Designing a nanobody against mycobacterial persistence regulator A

The binder covers a patch of mycobacterial persistence regulator A, from Betaproteobacteria, made up of a helix end and the loop that follows it, the entry to a β-strand, and the C-terminal helix. All structures here are models, and every change in binding is calculated, with none observed experimentally.

The target sequence is: MVMIADDSKVVRVKTSRLLTAHRYQVLMAEDGLDAARQIEISAPDVLVTDVDMPGMNGLQLSRQLRDNPRTAHLPIIMVTSDNEQLRADAAAAGVNVVLGKPYPEEQLISHIQQLLRSQAGA

The starting nanobody is: DVQLVESGGGLVQAGGSLRLSCAASGFTFSDANMYWGRQAPGKGREWVSGITARTGSIAYASSVKGRFTISRDNAKNTLYLQMNNLKPEDTALYYCVKSERVYDSSTGIFLPIDYWGQGTQVTVSS

Predicted complex (target, then binder):
Amino acid sequence: MVMIADDSKVVRVKTSRLLTAHRYQVLMAEDGLDAARQIEISAPDVLVTDVDMPGMNGLQLSRQLRDNPRTAHLPIIMVTSDNEQLRADAAAAGVNVVLGKPYPEEQLISHIQQLLRSQAGA
Amino acid sequence: DVQLVESGGGLVQAGGSLRLSCAASGFTFSDANMYWGRQAPGKGREWVSGITARTGSIAYASSVKGRFTISRDNAKNTLYLQMNNLKPEDTALYYCVKSERVYDSSTGIFLPIDYWGQGTQVTVSS
Repeated sequence: MVMIADDSKVVRVKTSRLLTAHRYQVLMAEDGLDAARQIEISAPDVLVTDVDMPGMNGLQLSRQLRDNPRTAHLPIIMVTSDNEQLRADAAAAGVNVVLGKPYPEEQLISHIQQLLRSQAGA
Repeated sequence: DVQLVESGGGLVQAGGSLRLSCAASGFTFSDANMYWGRQAPGKGREWVSGITARTGSIAYASSVKGRFTISRDNAKNTLYLQMNNLKPEDTALYYCVKSERVYDSSTGIFLPIDYWGQGTQVTVSS
């Protein structure tokens, strides 16, 4: 179960098709507040979030999830227009992976597999 | 060497109480996010309750809220779970879990790593 949080419908649909082609179940959230609300009901195995979203942005979402014991361990991939300050901010917010746009589709899949494999092993 | 050793389990009648302990060593306990998980016979592992290191925030699964209390004693490197008003459905192997994000310099990412103890059995008879 992979959640995609992005305010762009085109991006949500494109990313969902990629993940479904790799046999992942997908949840979609329209923004950070929608993602936070859905996660309170049922947490995904991985969150893929954009940085720029209305209301609650990807950094704010990540910090909120890390401060909640129920979701503190949730693997988070942040997709962004890459810069050095944003990578530092993402690390401080507890993000596992920062993925710069544009990214090769295989890179997203590889990171998801890596995070899931790491969490399954001790 | 992370070590997590659970104790305090046993057989108890419904409505009874038990206090689980988890002795931790091999890491800075006060810096660690910790939680209790459980696995009932024939079922998958279930998250029960957790406590964060940074904020001390506490949360419970809805099935145990109001009956279970998580706490930590950083001076003794020990995590606790006080279980009151126990029900037969609470019967499970209970695990202490240390959760962390570990930087992998070869890939530049933070990997999620959970460390699990061997567990302590709780059996609740009707």

Numbering runs sequentially along each chain, without an antibody scheme. At the outset, the binder's CDR2 and framework W47 cover target D67, P69 and R70, while CDR3 reaches across target A91, N96, V97 and the final helix. Each variant is compared with the template, the best design so far. Mutations are always in the binder.

With S99→T in CDR3, predicted binding is essentially unchanged. Serine only grazes target H73, and threonine, with its extra methyl, rests against it. That closer fit brings no clear gain, so the template stays.

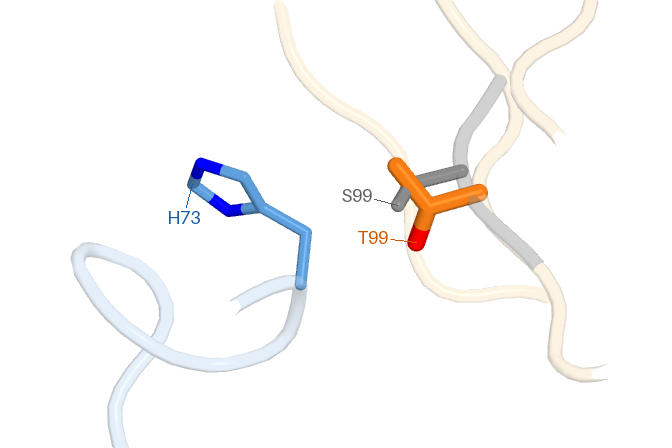
S99→T beside target H73, with the old side chain gray, the new one orange and target residues blue. These views use one predicted model apiece and draw its polar contacts as dashes; the text follows the consensus of the predictions, so the two can differ.

Combining T52→R, R54→W and S57→L in CDR2 with D114→I in CDR3 is predicted to weaken binding greatly. No reliable complex emerges. In the template, T52 lies against target P69, R54 forms a salt bridge with target D67, and S57 hydrogen-bonds to the D67 backbone. Losing these polar partners while adding bulk could explain it, though no single mutation can be blamed.

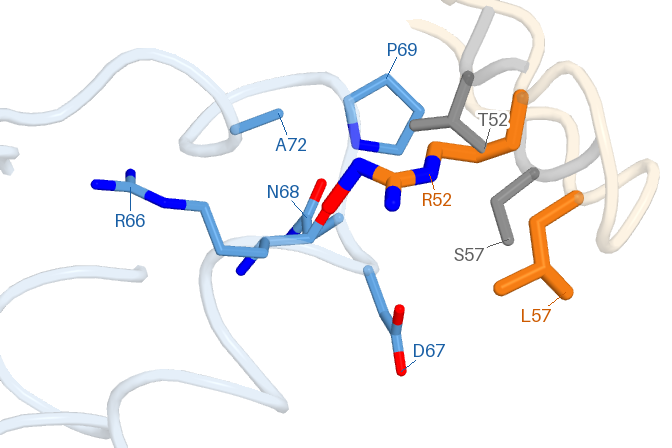
T52→R and S57→L with target R66, D67, N68, P69 and A72.

I58→P in CDR2, with D104→P, F110→L and I113→F in CDR3, sends computed binding far down. The binder's placement becomes uncertain. F110 had touched target A91 and N96, its backbone hydrogen-bonded to N96, while the other three residues were marginal. Prolines restrict the backbone and may distort both loops.

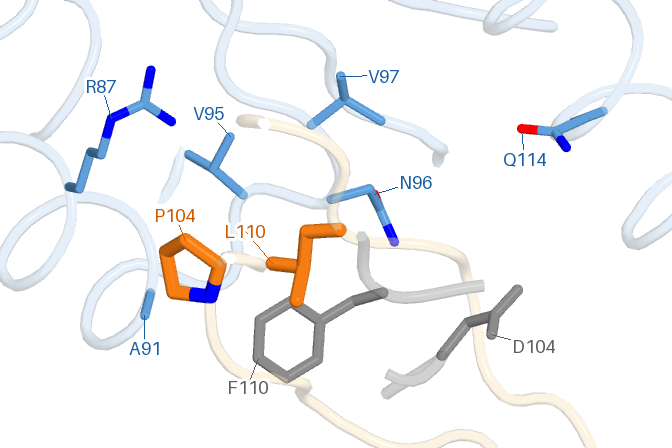
F110→L and D104→P with target A91, N96, V97 and Q114.

The variant with G50→R, S57→I and F110→T is far inferior by the score. It has no dependable pose. Arginine adds a long chain where glycine just brushes target P69, isoleucine removes the hydroxyl near target D67, and threonine removes the ring beside target A91. Any of these could contribute.

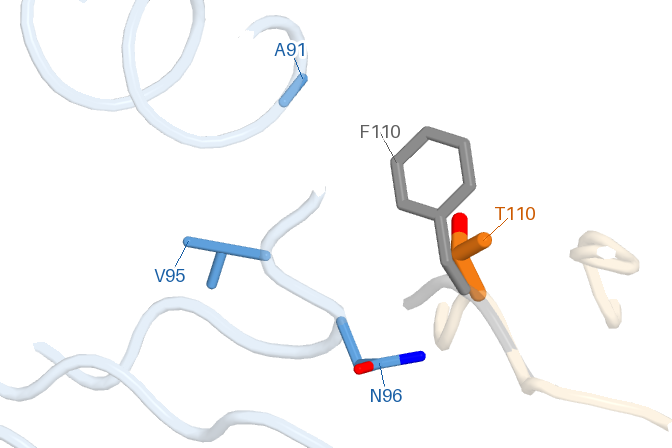
F110→T laid onto the template's pose, with target A91, V95 and N96.

T52→V alone is predicted to strengthen binding, and this variant becomes the template. Valine keeps threonine's branched shape but trades the hydroxyl for a methyl, and it touches target D67 as well as P69. Binder R101 also settles against target R66, although S57 loses its bond to the D67 backbone. A small nonpolar group seems to suit the proline ring.

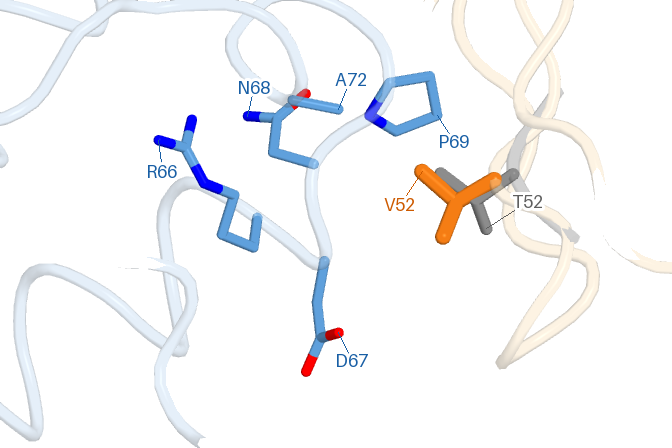
T52→V with target R66, D67, N68, P69 and A72.

Predicted binding is much weaker with R101→K, D104→E and F110→M, all in CDR3. The model cannot place this binder with confidence. R101 had lain against target R66 and G94, hydrogen-bonding to the G94 backbone. Lysine keeps the charge but lacks the flat guanidinium, and methionine replaces a rigid ring with a flexible chain. Either loss might matter.

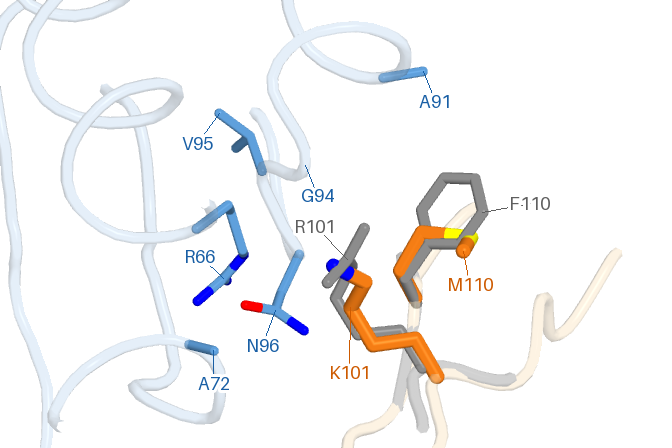
F110→M and R101→K with target R66, A91, G94 and N96.

With D31→S in CDR1 and S99→T, F110→Y and D114→S in CDR3, computed binding goes up, and all four are carried forward. S114 hydrogen-bonds to target H73, where aspartate only skimmed target Q119 and A122. T99 leans on H73, Y110 keeps the phenylalanine's contacts, and S31 makes no lasting contact. Binder Y60 gains a backbone bond to target R70, while P112 loses one to target Q119. Better engagement of H73 is plausible, but the credit cannot be divided here.

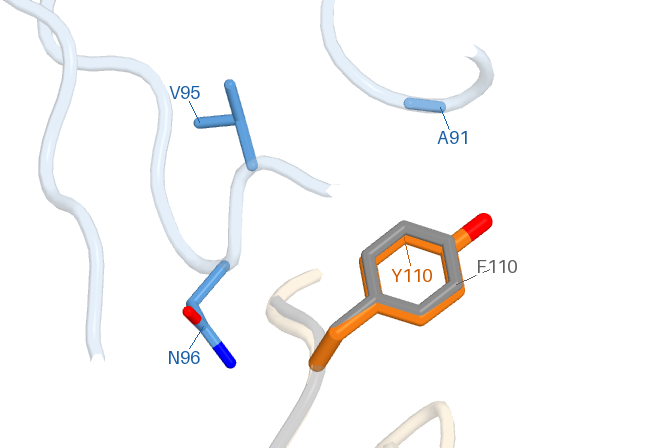
F110→Y with target A91, V95 and N96.

R54→K in CDR2, with L111→Y and I113→Y in CDR3, is superior by the score and gives the next template. Y111 meets target S118 as leucine did. Y113, where isoleucine was barely in contact, lies against S118 and bonds through its backbone to target H73. K54 gives up the salt bridge to target D67, but binder T55 and S57 gain hydrogen bonds to that residue. Binder I109 leaves target Q114. Evidently the group can do without the salt bridge.

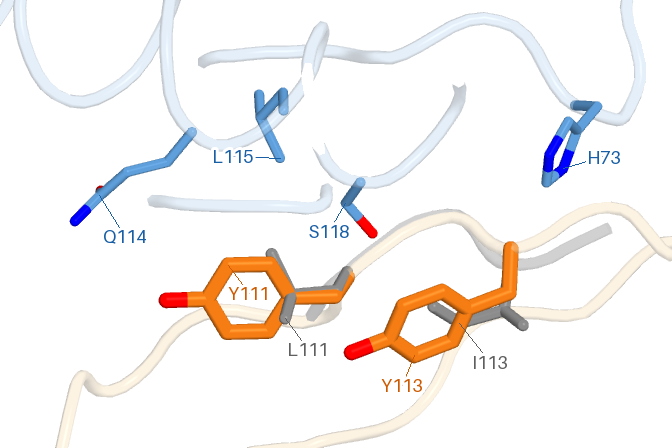
L111→Y and I113→Y with target H73, Q114, L115 and S118.

The reversion S114→D is predicted to weaken binding, and serine stays. Aspartate gives up the hydrogen bond to target H73 and lies against target Q119 instead. Binder Y35 picks up H73, but V52 and T55 lose hold of target D67. The serine's bond may help seat the whole binder.

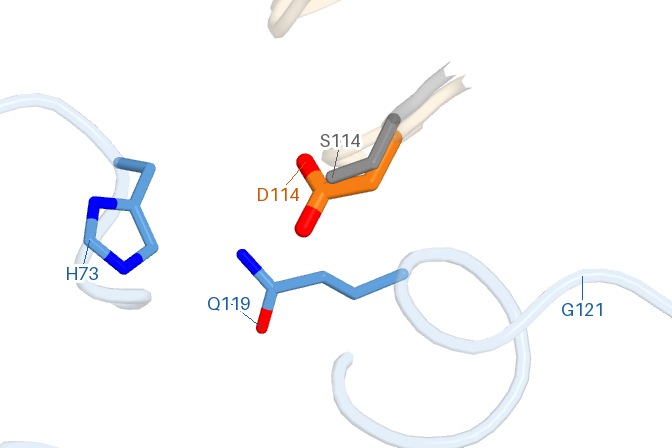
S114→D with target H73, Q119 and G121.

When G108→V, Y110→H and Y115→F are made together in CDR3, predicted binding is sharply reduced. No trustworthy pose remains. G108 only brushed target N96 and V97, Y110 met target A91 and N96, and Y115 had no steady contact. Glycine may allow a turn that valine resists, but the contacts do not identify a cause.

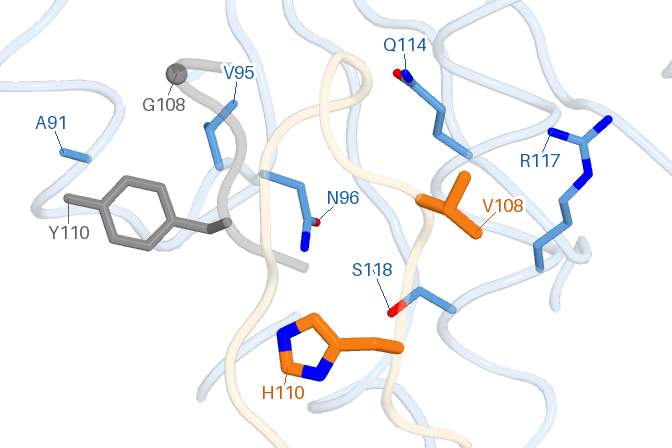
Y110→H and G108→V laid onto the template's pose, with target A91, N96, Q114 and S118.

For T99→Y, computed binding goes down, so threonine is kept. The ring reaches target A72 as well as H73, and binder P112 gains target P75, yet V52 and T55 come away from target D67. The larger side chain probably shifts the binder at the expense of CDR2.

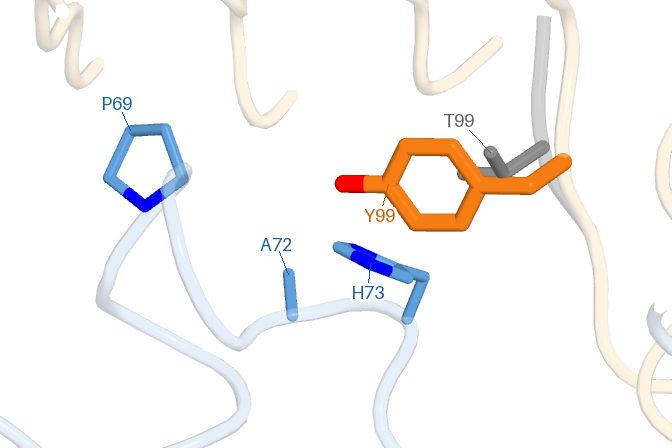
T99→Y with target P69, A72 and H73.

Y113→S is inferior by the score, leaving tyrosine in place. Serine loses both the contact with target S118 and the backbone bond to target H73, merely grazing H73 and A122. Binder S57, R101 and I109 also lose contacts, with target D67, R66 and H111 respectively. Since serine has the same backbone atoms, the ring presumably holds them in position.

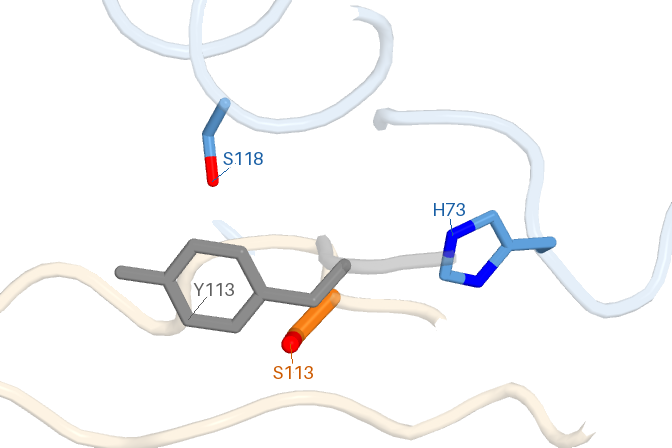
Y113→S with target H73 and S118.

G50→I and T55→E in CDR2, with R101→V in CDR3, make predicted binding far weaker. The complex is no longer modelled convincingly. Isoleucine may crowd target P69, glutamate puts a negative charge where T55 bonded to the acidic target D67, and valine is probably too short to reach target R66 and G94. Removing the like charge near R66 does not rescue the set.

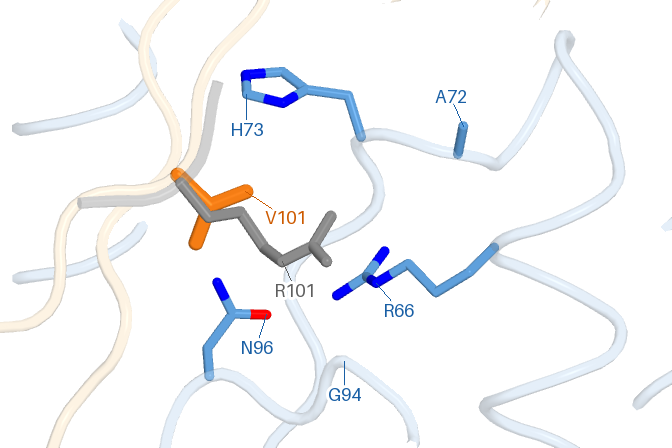
R101→V laid onto the template's pose, with target R66, H73, G94 and N96.

Predicted binding is reduced by N33→V in CDR1 with I109→V and S114→A in CDR3, and the template stands. Position 33 stays at the fringe of target A72. The shorter V109 keeps target V97 but loses H111, and A114 has no hydroxyl for target H73. Binder Y113 gains target A122, while V52 and T55 again release target D67. This resembles the aspartate result at 114, though the other mutations may contribute.

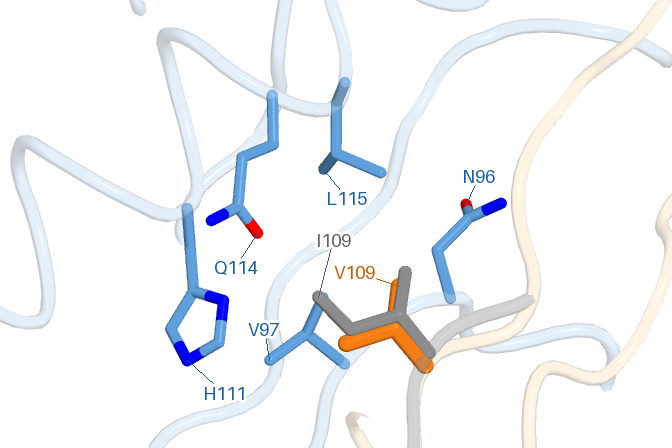
I109→V with target N96, V97, H111 and L115.

G50→N by itself makes computed binding go down steeply, and glycine stays. The model finds no convincing arrangement. Although glycine hardly meets target P69, there is probably no room for a side chain here, which would also fit the arginine and isoleucine variants.

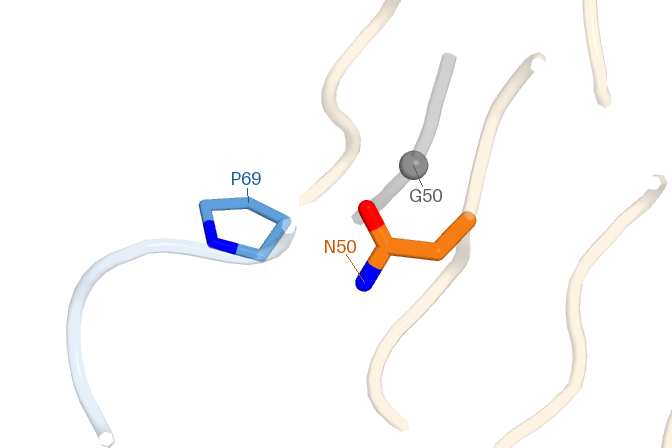
G50→N with target P69.

Y110→H alone leaves predicted binding about level, and the template keeps tyrosine. Histidine preserves the backbone bonds and contact with target N96 but loses target A91, and binder S57 loses a hydrogen bond to target D67. The earlier collapse with this mutation therefore seems to involve G108→V or Y115→F, alone or in combination with it.

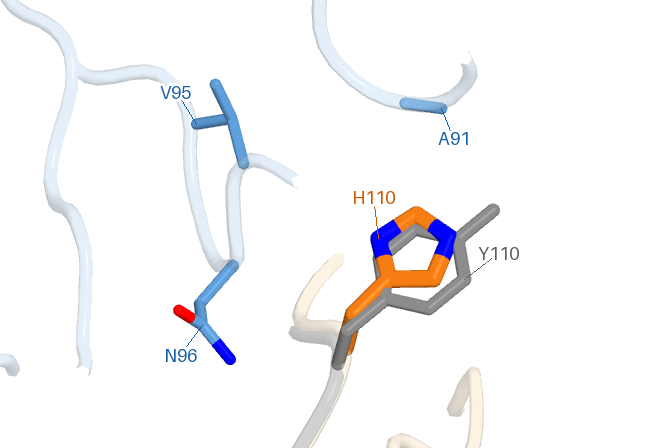
Y110→H with target A91, V95 and N96.

The best design carries D31→S, T52→V, R54→K, S99→T, F110→Y, L111→Y, I113→Y and D114→S. Its predicted binding is much stronger than the start's, and its interface is modelled with confidence.

Its sequence is: DVQLVESGGGLVQAGGSLRLSCAASGFTFSSANMYWGRQAPGKGREWVSGIVAKTGSIAYASSVKGRFTISRDNAKNTLYLQMNNLKPEDTALYYCVKTERVYDSSTGIYYPYSYWGQGTQVTVSS

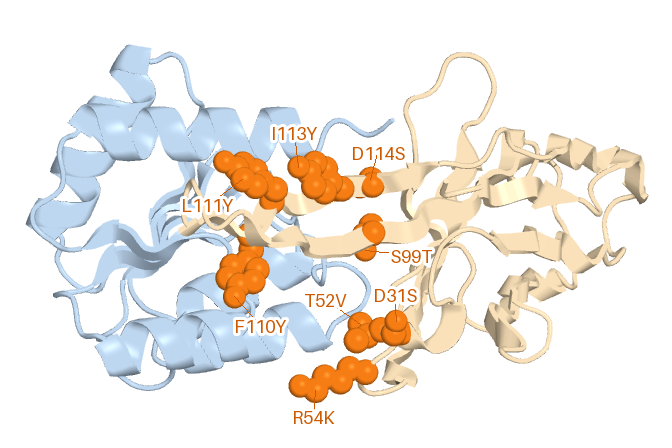
The final complex, with the target pale blue, the binder pale orange and side chains that differ from the start as orange spheres.

The predictions favor a close, compact CDR2 around target D67 and P69: glycine at binder 50, a small nonpolar residue at 52 and hydroxyls at 55 and 57, alongside framework W47. At target H73 they favor a small residue at 99, serine at 114 and tyrosine at 113, which also joins Y111 and P112 against target S118. Binder 110 holds target N96 through its backbone, and phenylalanine, tyrosine and histidine are each compatible with that. R101, I109 and G108 are worth keeping, although they were only changed in groups. The things to avoid are a side chain at 50, a large ring at 99, serine at 113 and aspartate at 114, and new contacts deserve caution when they cost CDR2 its hold on D67.